User: What chemical problem does this site on an ABM domain-containing protein from Agaricales pose for a minibinder?

Target: MGGFEDVPAQTKSGRVITVATLKINPGKEAYFEELITTTKNHALSDKEPGTFTYRTTRVLDKNGKPTGEYIIFEEYAGKAGFQEHAAQPPLQAIMAEKDVIASINLEFADEF

Starting binder: SESSEEEEELARELQAKAQALFELYKNLDDDDEEEVRELESEVDELKNRLQKALESASDDSWARLTFAYMFASGMLAGIEKILEESQ

Modelled complex:
């Protein structure tokens, strides 16, 4: 089972919206920013027509200083758009790095 | 029967295993070929299970399984690099 029709409308917008929260190992932040910027530029290019939004942000503490955590806001043309992005070389290169990412959390959201 | 609870439980199990293997991968420091090969074997088996699960996944479990598959693919690529460099 698992047909698209068995679930309420996937999203009100018709898009797959994700929020990725990443904690980066101390000292690896600049390298991570280089990798995720490459991923962002690829995602927003004509090579990924199914990506509508890819925003890279630094989490700040109460004094406005970066904490070493990141939030990536993403929007895709449905399931297919997300799956296409997940298969791209820049993202695979990040996921192959052993000592850069301490943890990842991925949540899916629907705009109302 | 086909229930989203059963699919959800499978998805949670596979995601938890993918996360556990990722934690092991992050601590992989040695050049012991046997330990690296064993981890590679475990990740490859997980990737195969995830791929099969994705082919029949409901909309309720699909995203979680896709994310876990992405982990497994990245770990396998990283391990292959280690094996190529180690001897």

Model: The site mixes oily side chains on helices and strands with polar groups and positively charged lysines. A binder has to cover the nonpolar surface while leaving the polar groups either water or a suitable partner. All structures and binding effects here are computed, not measured, and may be mistaken.

User: How does the binder replacement Asp59Leu affect the thermodynamic favourability of binding?

Model: It is predicted to fall sharply. Asp59, in a binder loop, forms a salt bridge with target Lys79. Leucine is similar in size but uncharged, so it cannot make that pairing, which may be why the mutant has no reliable bound pose.

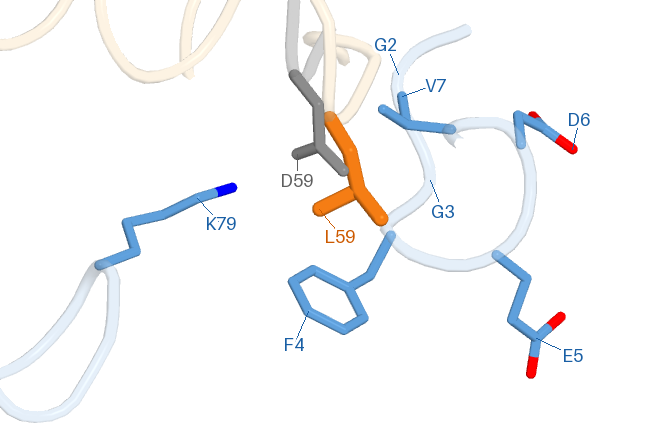
Asp59Leu is overlaid on the earlier pose near target Val7 and Lys79, with the old side chain gray, the new one orange and target residues blue. In every panel, a dashed line is a polar contact in that particular model; the discussion ignores those that don't recur across predictions.

User: What consequence do Tyr25Arg and Leu28Arg have for binding?

Model: Predicted binding becomes much weaker. Tyr25, in the binder's first helix, hydrogen-bonds to the backbone of target Ala96 and rests against target Lys98, which also bonds to the backbone of binder Leu28. The mutant cannot be placed with confidence, perhaps because the arginines repel that lysine.

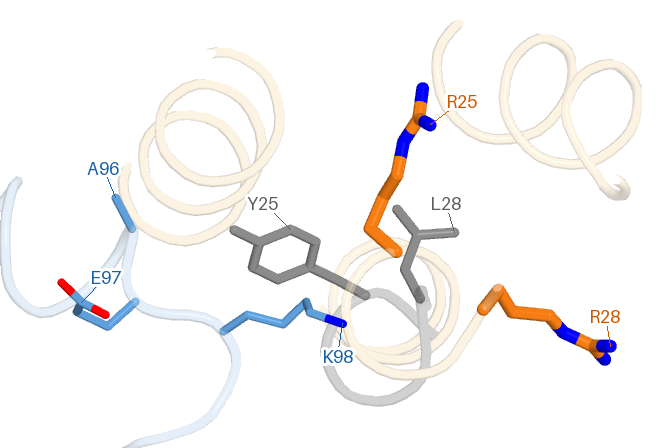
Tyr25Arg and Leu28Arg are overlaid on the earlier pose beside target Ala96, Glu97 and Lys98.

User: How would Glu2Arg, Asn27Asp and Phe67Asn change engagement with the target?

Model: They greatly weaken modelled engagement, leaving no dependable pose. Binder Glu2 and Asn27 have no lasting target contacts, whereas Phe67, in the third helix, lies against target Ile104 and Leu106. A small amide suits those oily strand residues poorly, making Phe67Asn the likeliest cause, though it is not isolated.

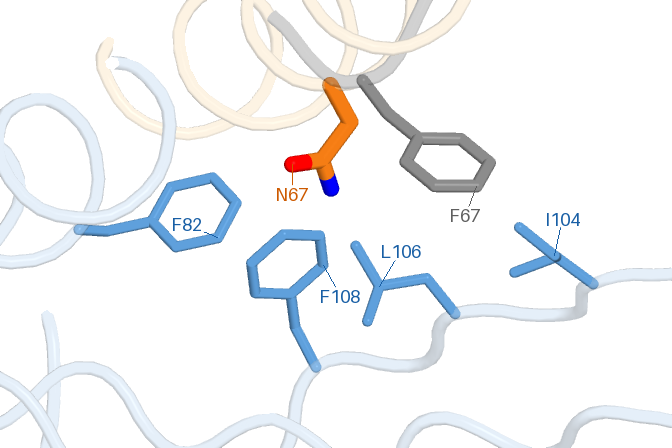
Phe67Asn is overlaid on the earlier pose near target Ile104, Leu106 and Phe108.

User: How does Lys26Leu affect the favourability of binding?

Model: It is predicted to go down. Lys26, in the binder's first helix, hydrogen-bonds to the backbone of target Ala102. A leucine side chain offers no hydrogen bonds, but the mutant's placement is too uncertain to confirm that explanation.

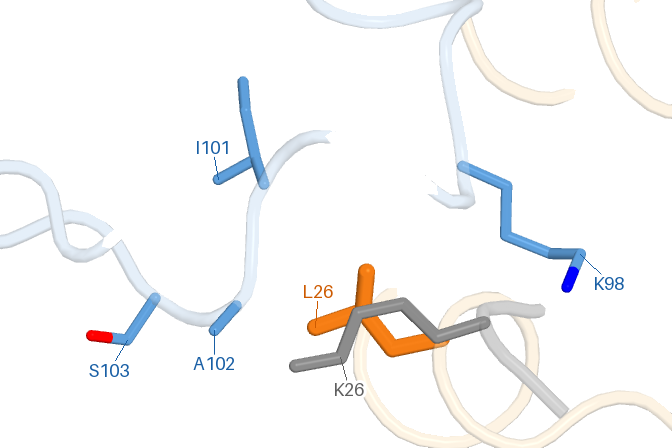
Lys26Leu is shown with target Lys98, Ile101 and Ala102.

User: What does Asp59His do to binding?

Model: Binding is expected to become far weaker, with no settled pose. Histidine is polar but, like leucine, offers target Lys79 no negative charge. Together, the two mutants suggest that the charge itself matters.

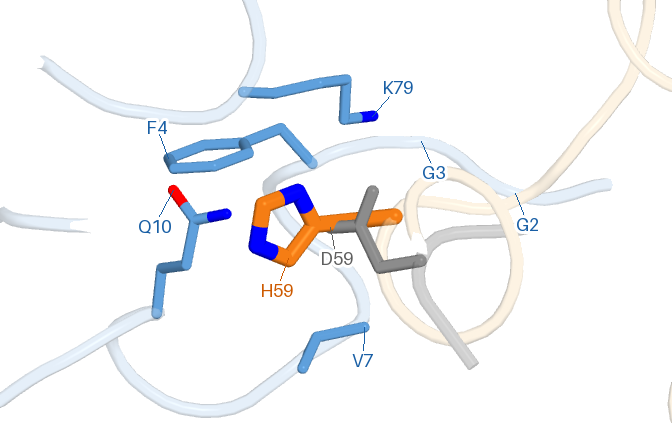
Asp59His is overlaid on the earlier pose near target Gln10 and Lys79.

User: How would Ala63Gly change engagement?

Model: It strengthens predicted engagement, and this mutant succeeds the starting binder as the working design. Ala63, in the binder's third helix, touches target Phe108. Glycine makes no steady contact, and binder Phe71 also loses target Ile104, so the contacts do not explain the gain. Removing the methyl group may let the helix sit more comfortably.

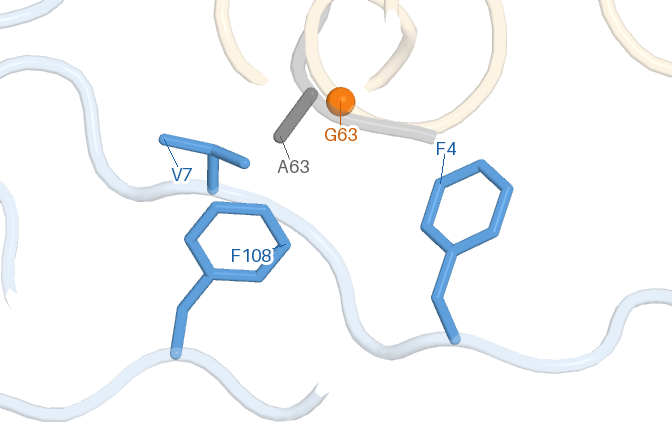
Ala63Gly is shown with target Phe4, Val7 and Phe108.

User: How is favourability affected by adding Phe71Leu, Ser73Gly and Gly78Lys?

Model: It drops in the prediction. Along the binder's third helix, position 71 loosens its hold on target Met95, as does position 73 on target Gln92. Lys78 gains packing against target Ala93 and Ala96 and a salt bridge to Glu97. Other contacts form too, but binder Asp30 loses its salt bridge to target Lys98, and binder Phe67 leaves target Ile104. The gains apparently do not cover the losses.

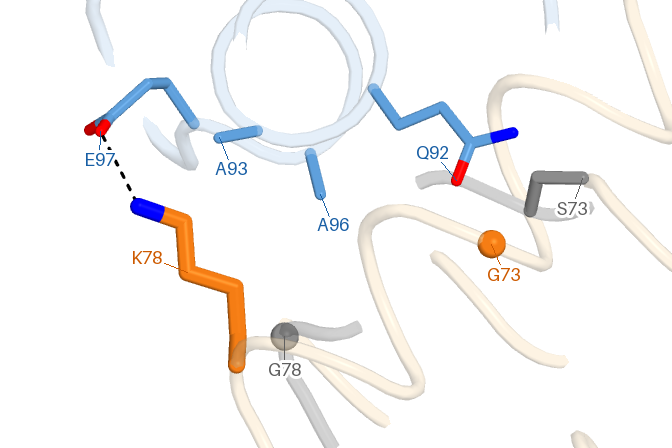
Gly78Lys and Ser73Gly are shown with target Gln92, Ala93, Ala96 and Glu97.

User: What consequence do Thr66Tyr and Phe71Asn have?

Model: Computed binding becomes weaker. In the third helix, Tyr66 keeps threonine's contact with target Phe82 and adds Ala86, while Asn71 only grazes target Met95. The binder shifts, and its Ser73 leaves target Gln92. Either bulk at 66 or lost nonpolar surface at 71 could be responsible.

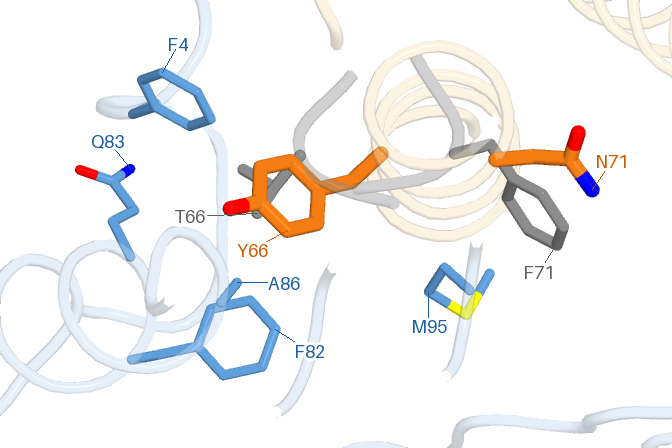
Thr66Tyr and Phe71Asn are shown with target Phe82, Ala86 and Met95.

User: How would Tyr69Ile alter engagement?

Model: It is predicted to weaken engagement greatly, and no trustworthy pose emerges. Tyr69 sits in the binder's third helix without a consistent target partner, so the contacts leave this result unexplained.

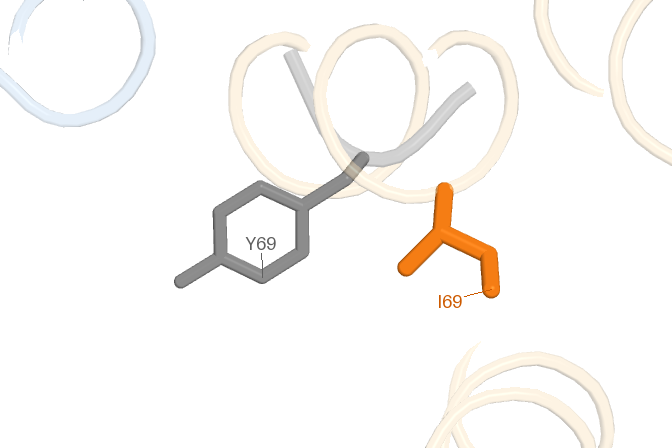
Tyr69Ile is shown with no target residue near enough to draw.

User: What happens to favourability with Phe22Ile and Gly63Met?

Model: It falls steeply in the prediction. Phe22, in the binder's first helix, brushes target Met95 and Glu97, and isoleucine loses both. Met63 reaches target Phe108, but the binder moves, giving up its salt bridge to target Lys79 and contacts with Ile104 and Gln92. A long side chain at 63 may push the helix out of position.

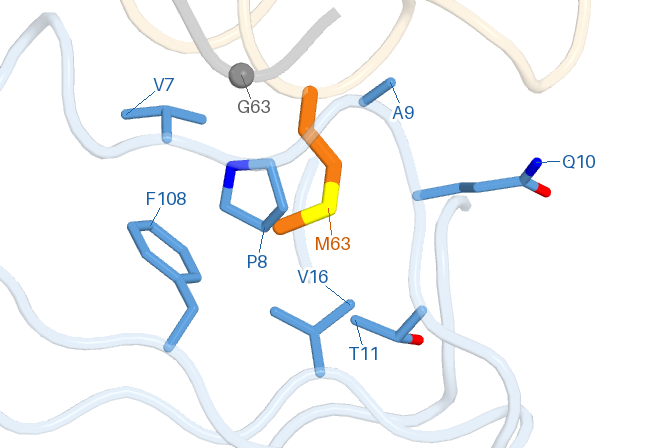
Gly63Met is shown with target Val7, Val16 and Phe108.

User: What do Trp62Phe, Ala72Val and Ala77Ile mean for binding?

Model: Modelled binding weakens. All three lie in the third helix, where Trp62 spans target Lys79, Phe82 and Gln83. The smaller phenylalanine trades target Phe82 for Val7. Position 72 still has no steady partner, while Ile77 sits more firmly against target Gln92. Losing the contact between aromatic rings plausibly outweighs the new packing.

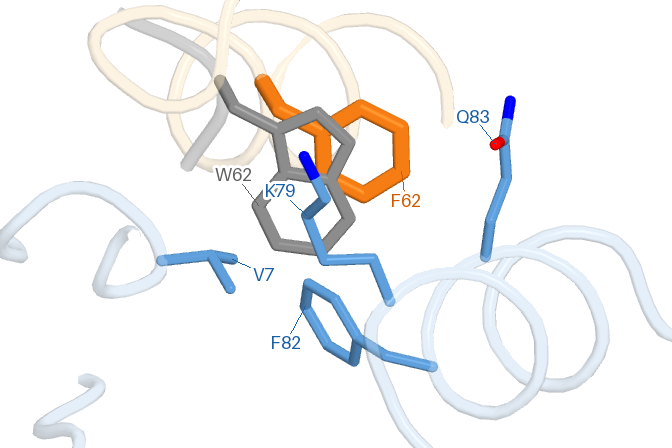
Trp62Phe is shown with target Val7, Lys79, Phe82 and Gln83.

User: How would Gln19His, Gly63Met and Phe71Ile change engagement?

Model: They weaken predicted engagement. His19, in the first helix, just reaches target Ile104, Met63 meets target Val16 and Phe108, and Ile71 keeps only a light touch on target Met95. Binder Leu28 regains its backbone bond to target Lys98, but the pose shifts again, which fits crowding at 63 without proving it.

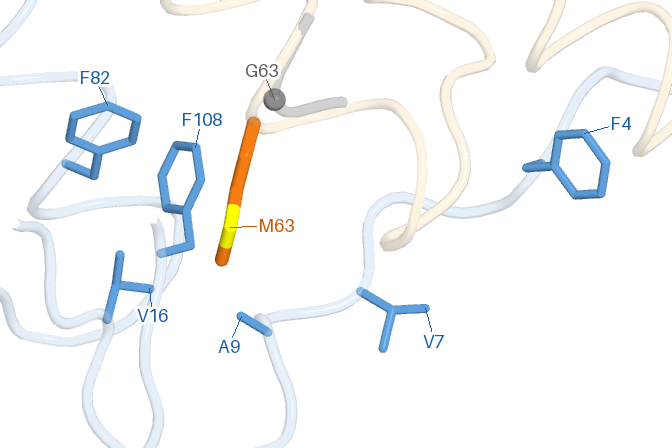
Gly63Met is shown with target Val16, Phe82 and Phe108.

User: How does favourability respond to Tyr25His, Lys26Glu and Asp60Leu?

Model: It is expected to drop a long way, with no clear bound arrangement. In the working design, Lys26 only skims target Lys98, and loop residue Asp60 has no regular partner. Tyr25 has the most to lose, since the shorter histidine may miss the backbone of target Ala96, although the two charge changes could also contribute.

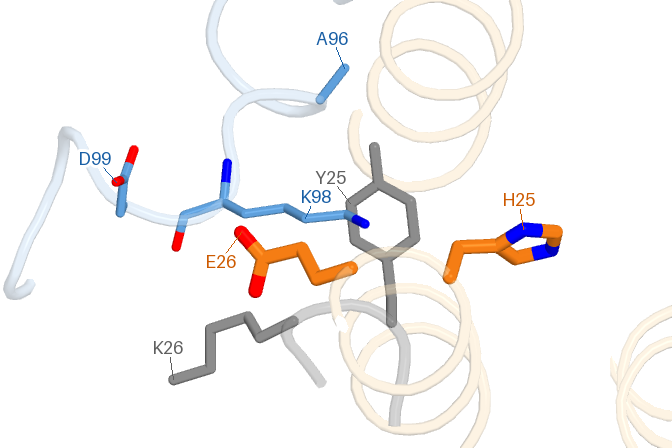
Tyr25His and Lys26Glu are overlaid on the earlier pose near target Ala96, Lys98 and Asp99.

User: What consequence do Thr66Ala, Tyr69Ile and Met70Ile have?

Model: Predicted binding becomes stronger, and all three enter the working design. Met70, in the third helix, contacts target Ala86 and Leu91, whereas isoleucine contacts Phe82, Ala86 and Met95. Ala66 still touches target Phe82, and Ile69 has no steady partner. A branched side chain beside a smaller neighbour may fit this oily patch better. Tyr69Ile alone is strongly unfavourable in the prediction, so its effect seems to depend on context.

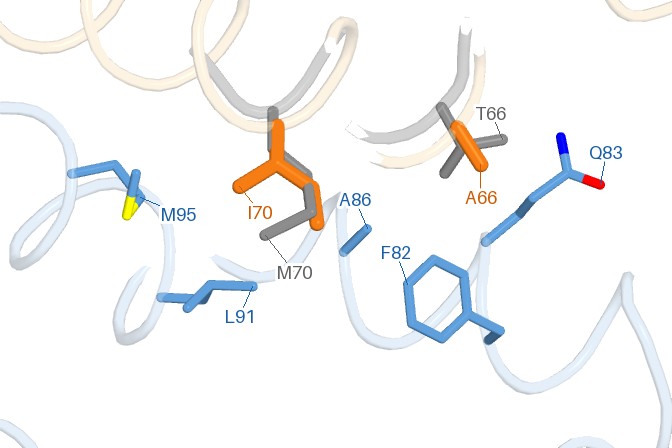
Met70Ile and Thr66Ala are shown with target Phe82, Ala86, Leu91 and Met95.

User: How would Asp60Gly and Gly63Asn affect engagement?

Model: They weaken computed engagement greatly. Gly60 loses aspartate's faint contacts with target Asp6 and Pro8. Asn63 presses on target Phe108, which glycine hardly touches, and the binder shifts, losing packing against target Phe4. Crowding at 63 is again plausible, as is a floppier loop.

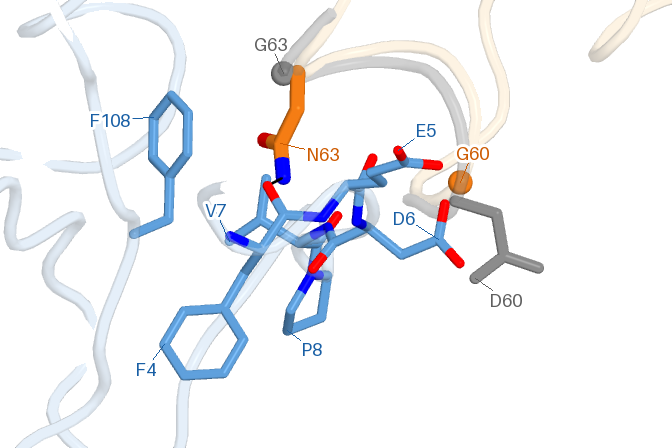
Gly63Asn and Asp60Gly are shown with target Phe4, Asp6, Pro8 and Phe108.

User: How is favourability affected by Phe22Trp and Ser73Leu?

Model: It is predicted to rise, and both are carried into the working design. Leu73 keeps serine's contact with target Gln92 and adds Ala87. Trp22, like phenylalanine, only brushes target Met95, and binder Gln15 loses target Phe4. Leucine's broader nonpolar surface is the more visible explanation, but neither replacement appears alone.

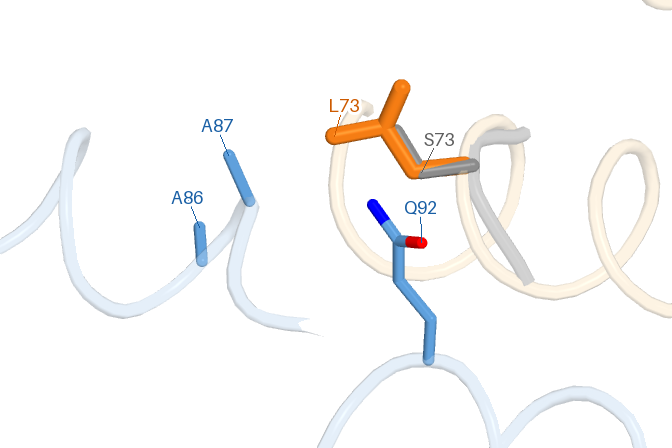
Ser73Leu is shown with target Ala86, Ala87 and Gln92.

User: What does Ser58Asp do to binding?

Model: Predicted binding is about the same, so the working design keeps serine. Either residue in this binder loop makes only glancing contact with target Lys79. That lysine already pairs with binder Asp59, which may leave little for a second acid to add.

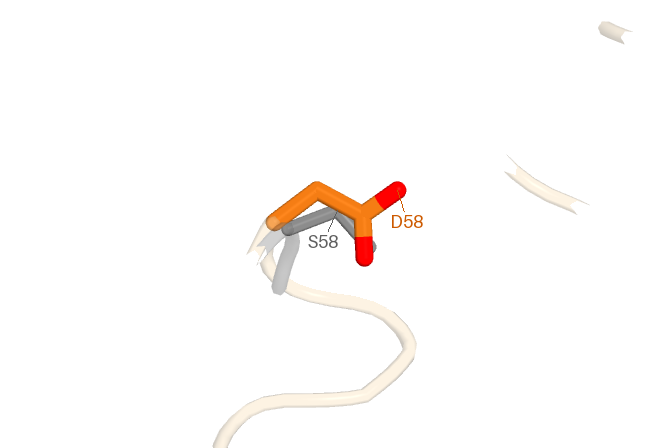
Ser58Asp is shown with no target residue close enough to draw.

User: How would Leu28Gln, Asp59Thr and Ile70Val change engagement?

Model: Modelled engagement is far weaker, and the pose is uncertain. Threonine cannot form the salt bridge to target Lys79, echoing the other replacements at 59. Valine offers less surface to target Phe82, Ala86, Leu91 and Met95, all now touched by Ile70. Glutamine could in principle keep the backbone bond to target Lys98, but the three effects cannot be separated.

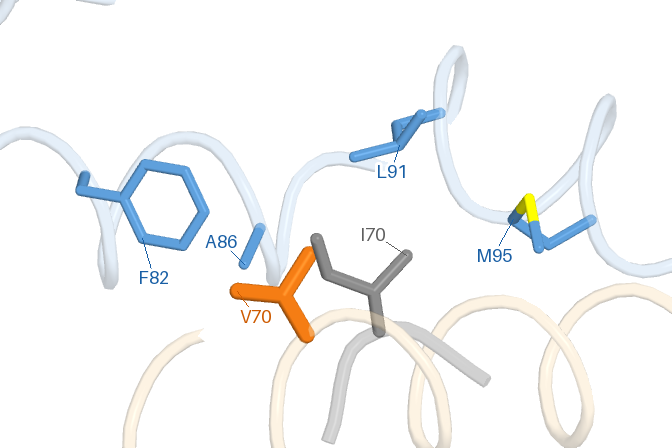
Ile70Val is overlaid on the earlier pose among target Phe82, Ala86, Leu91 and Met95.

User: What consequence do Leu54Gly and Ser58Lys have?

Model: Binding is predicted to become much weaker, with no convincing placement. Leu54, in the binder's second helix, scarcely reaches target Gln83, so glycine may act by destabilising that helix. Lys58 could also repel target Lys79 or compete with it for binder Asp59.

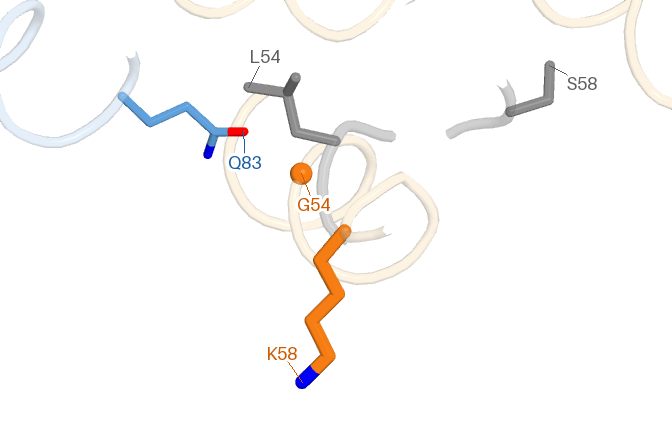
Leu54Gly and Ser58Lys are overlaid on the earlier pose near target Gln83.

User: Which design comes out best overall?

Model: It is the working design carrying Phe22Trp, Ala63Gly, Thr66Ala, Tyr69Ile, Met70Ile and Ser73Leu. Its predicted binding is far better than the starting binder's, and its interface is modelled with confidence.

Final binder: SESSEEEEELARELQAKAQALWELYKNLDDDDEEEVRELESEVDELKNRLQKALESASDDSWGRLAFAIIFALGMLAGIEKILEESQ

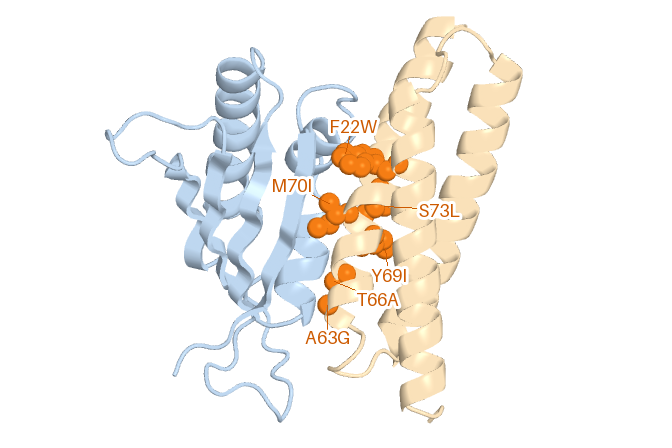
The whole final complex shows the target in pale blue, the binder in pale orange and side chains that differ from the start as orange spheres.

User: What does this target want from a binder?

Model: The predictions favour a largely nonpolar face on the binder's third helix. A broad aromatic Trp62 covers target Val16, Lys79, Phe82, Gln83 and Phe108, and hydrogen-bonds to Gln83. Binder Phe67 and Phe71 lay their rings across target Met95, Ile104 and Leu106. A branched Ile70 fits among target Phe82, Ala86, Leu91 and Met95, while binder Leu73 reaches target Ala87 and Gln92. Between these larger residues, the favoured combination has small ones, glycine at 63 and alanine at 66.

Polar contacts flank that face. Binder Asp59 supplies a negative charge for target Lys79, binder Asp30 and the Leu28 backbone hold target Lys98, and binder Tyr25 bonds to the backbone of target Ala96.

The predictions argue most clearly against removing the acid at binder position 59, and they also disfavour leucine at 26. More tentatively, because those replacements come in groups, they advise against bulk at 63, smaller or polar substitutes for the aromatics at 25, 62, 67 and 71, and new positive charges beside target Lys79 or Lys98.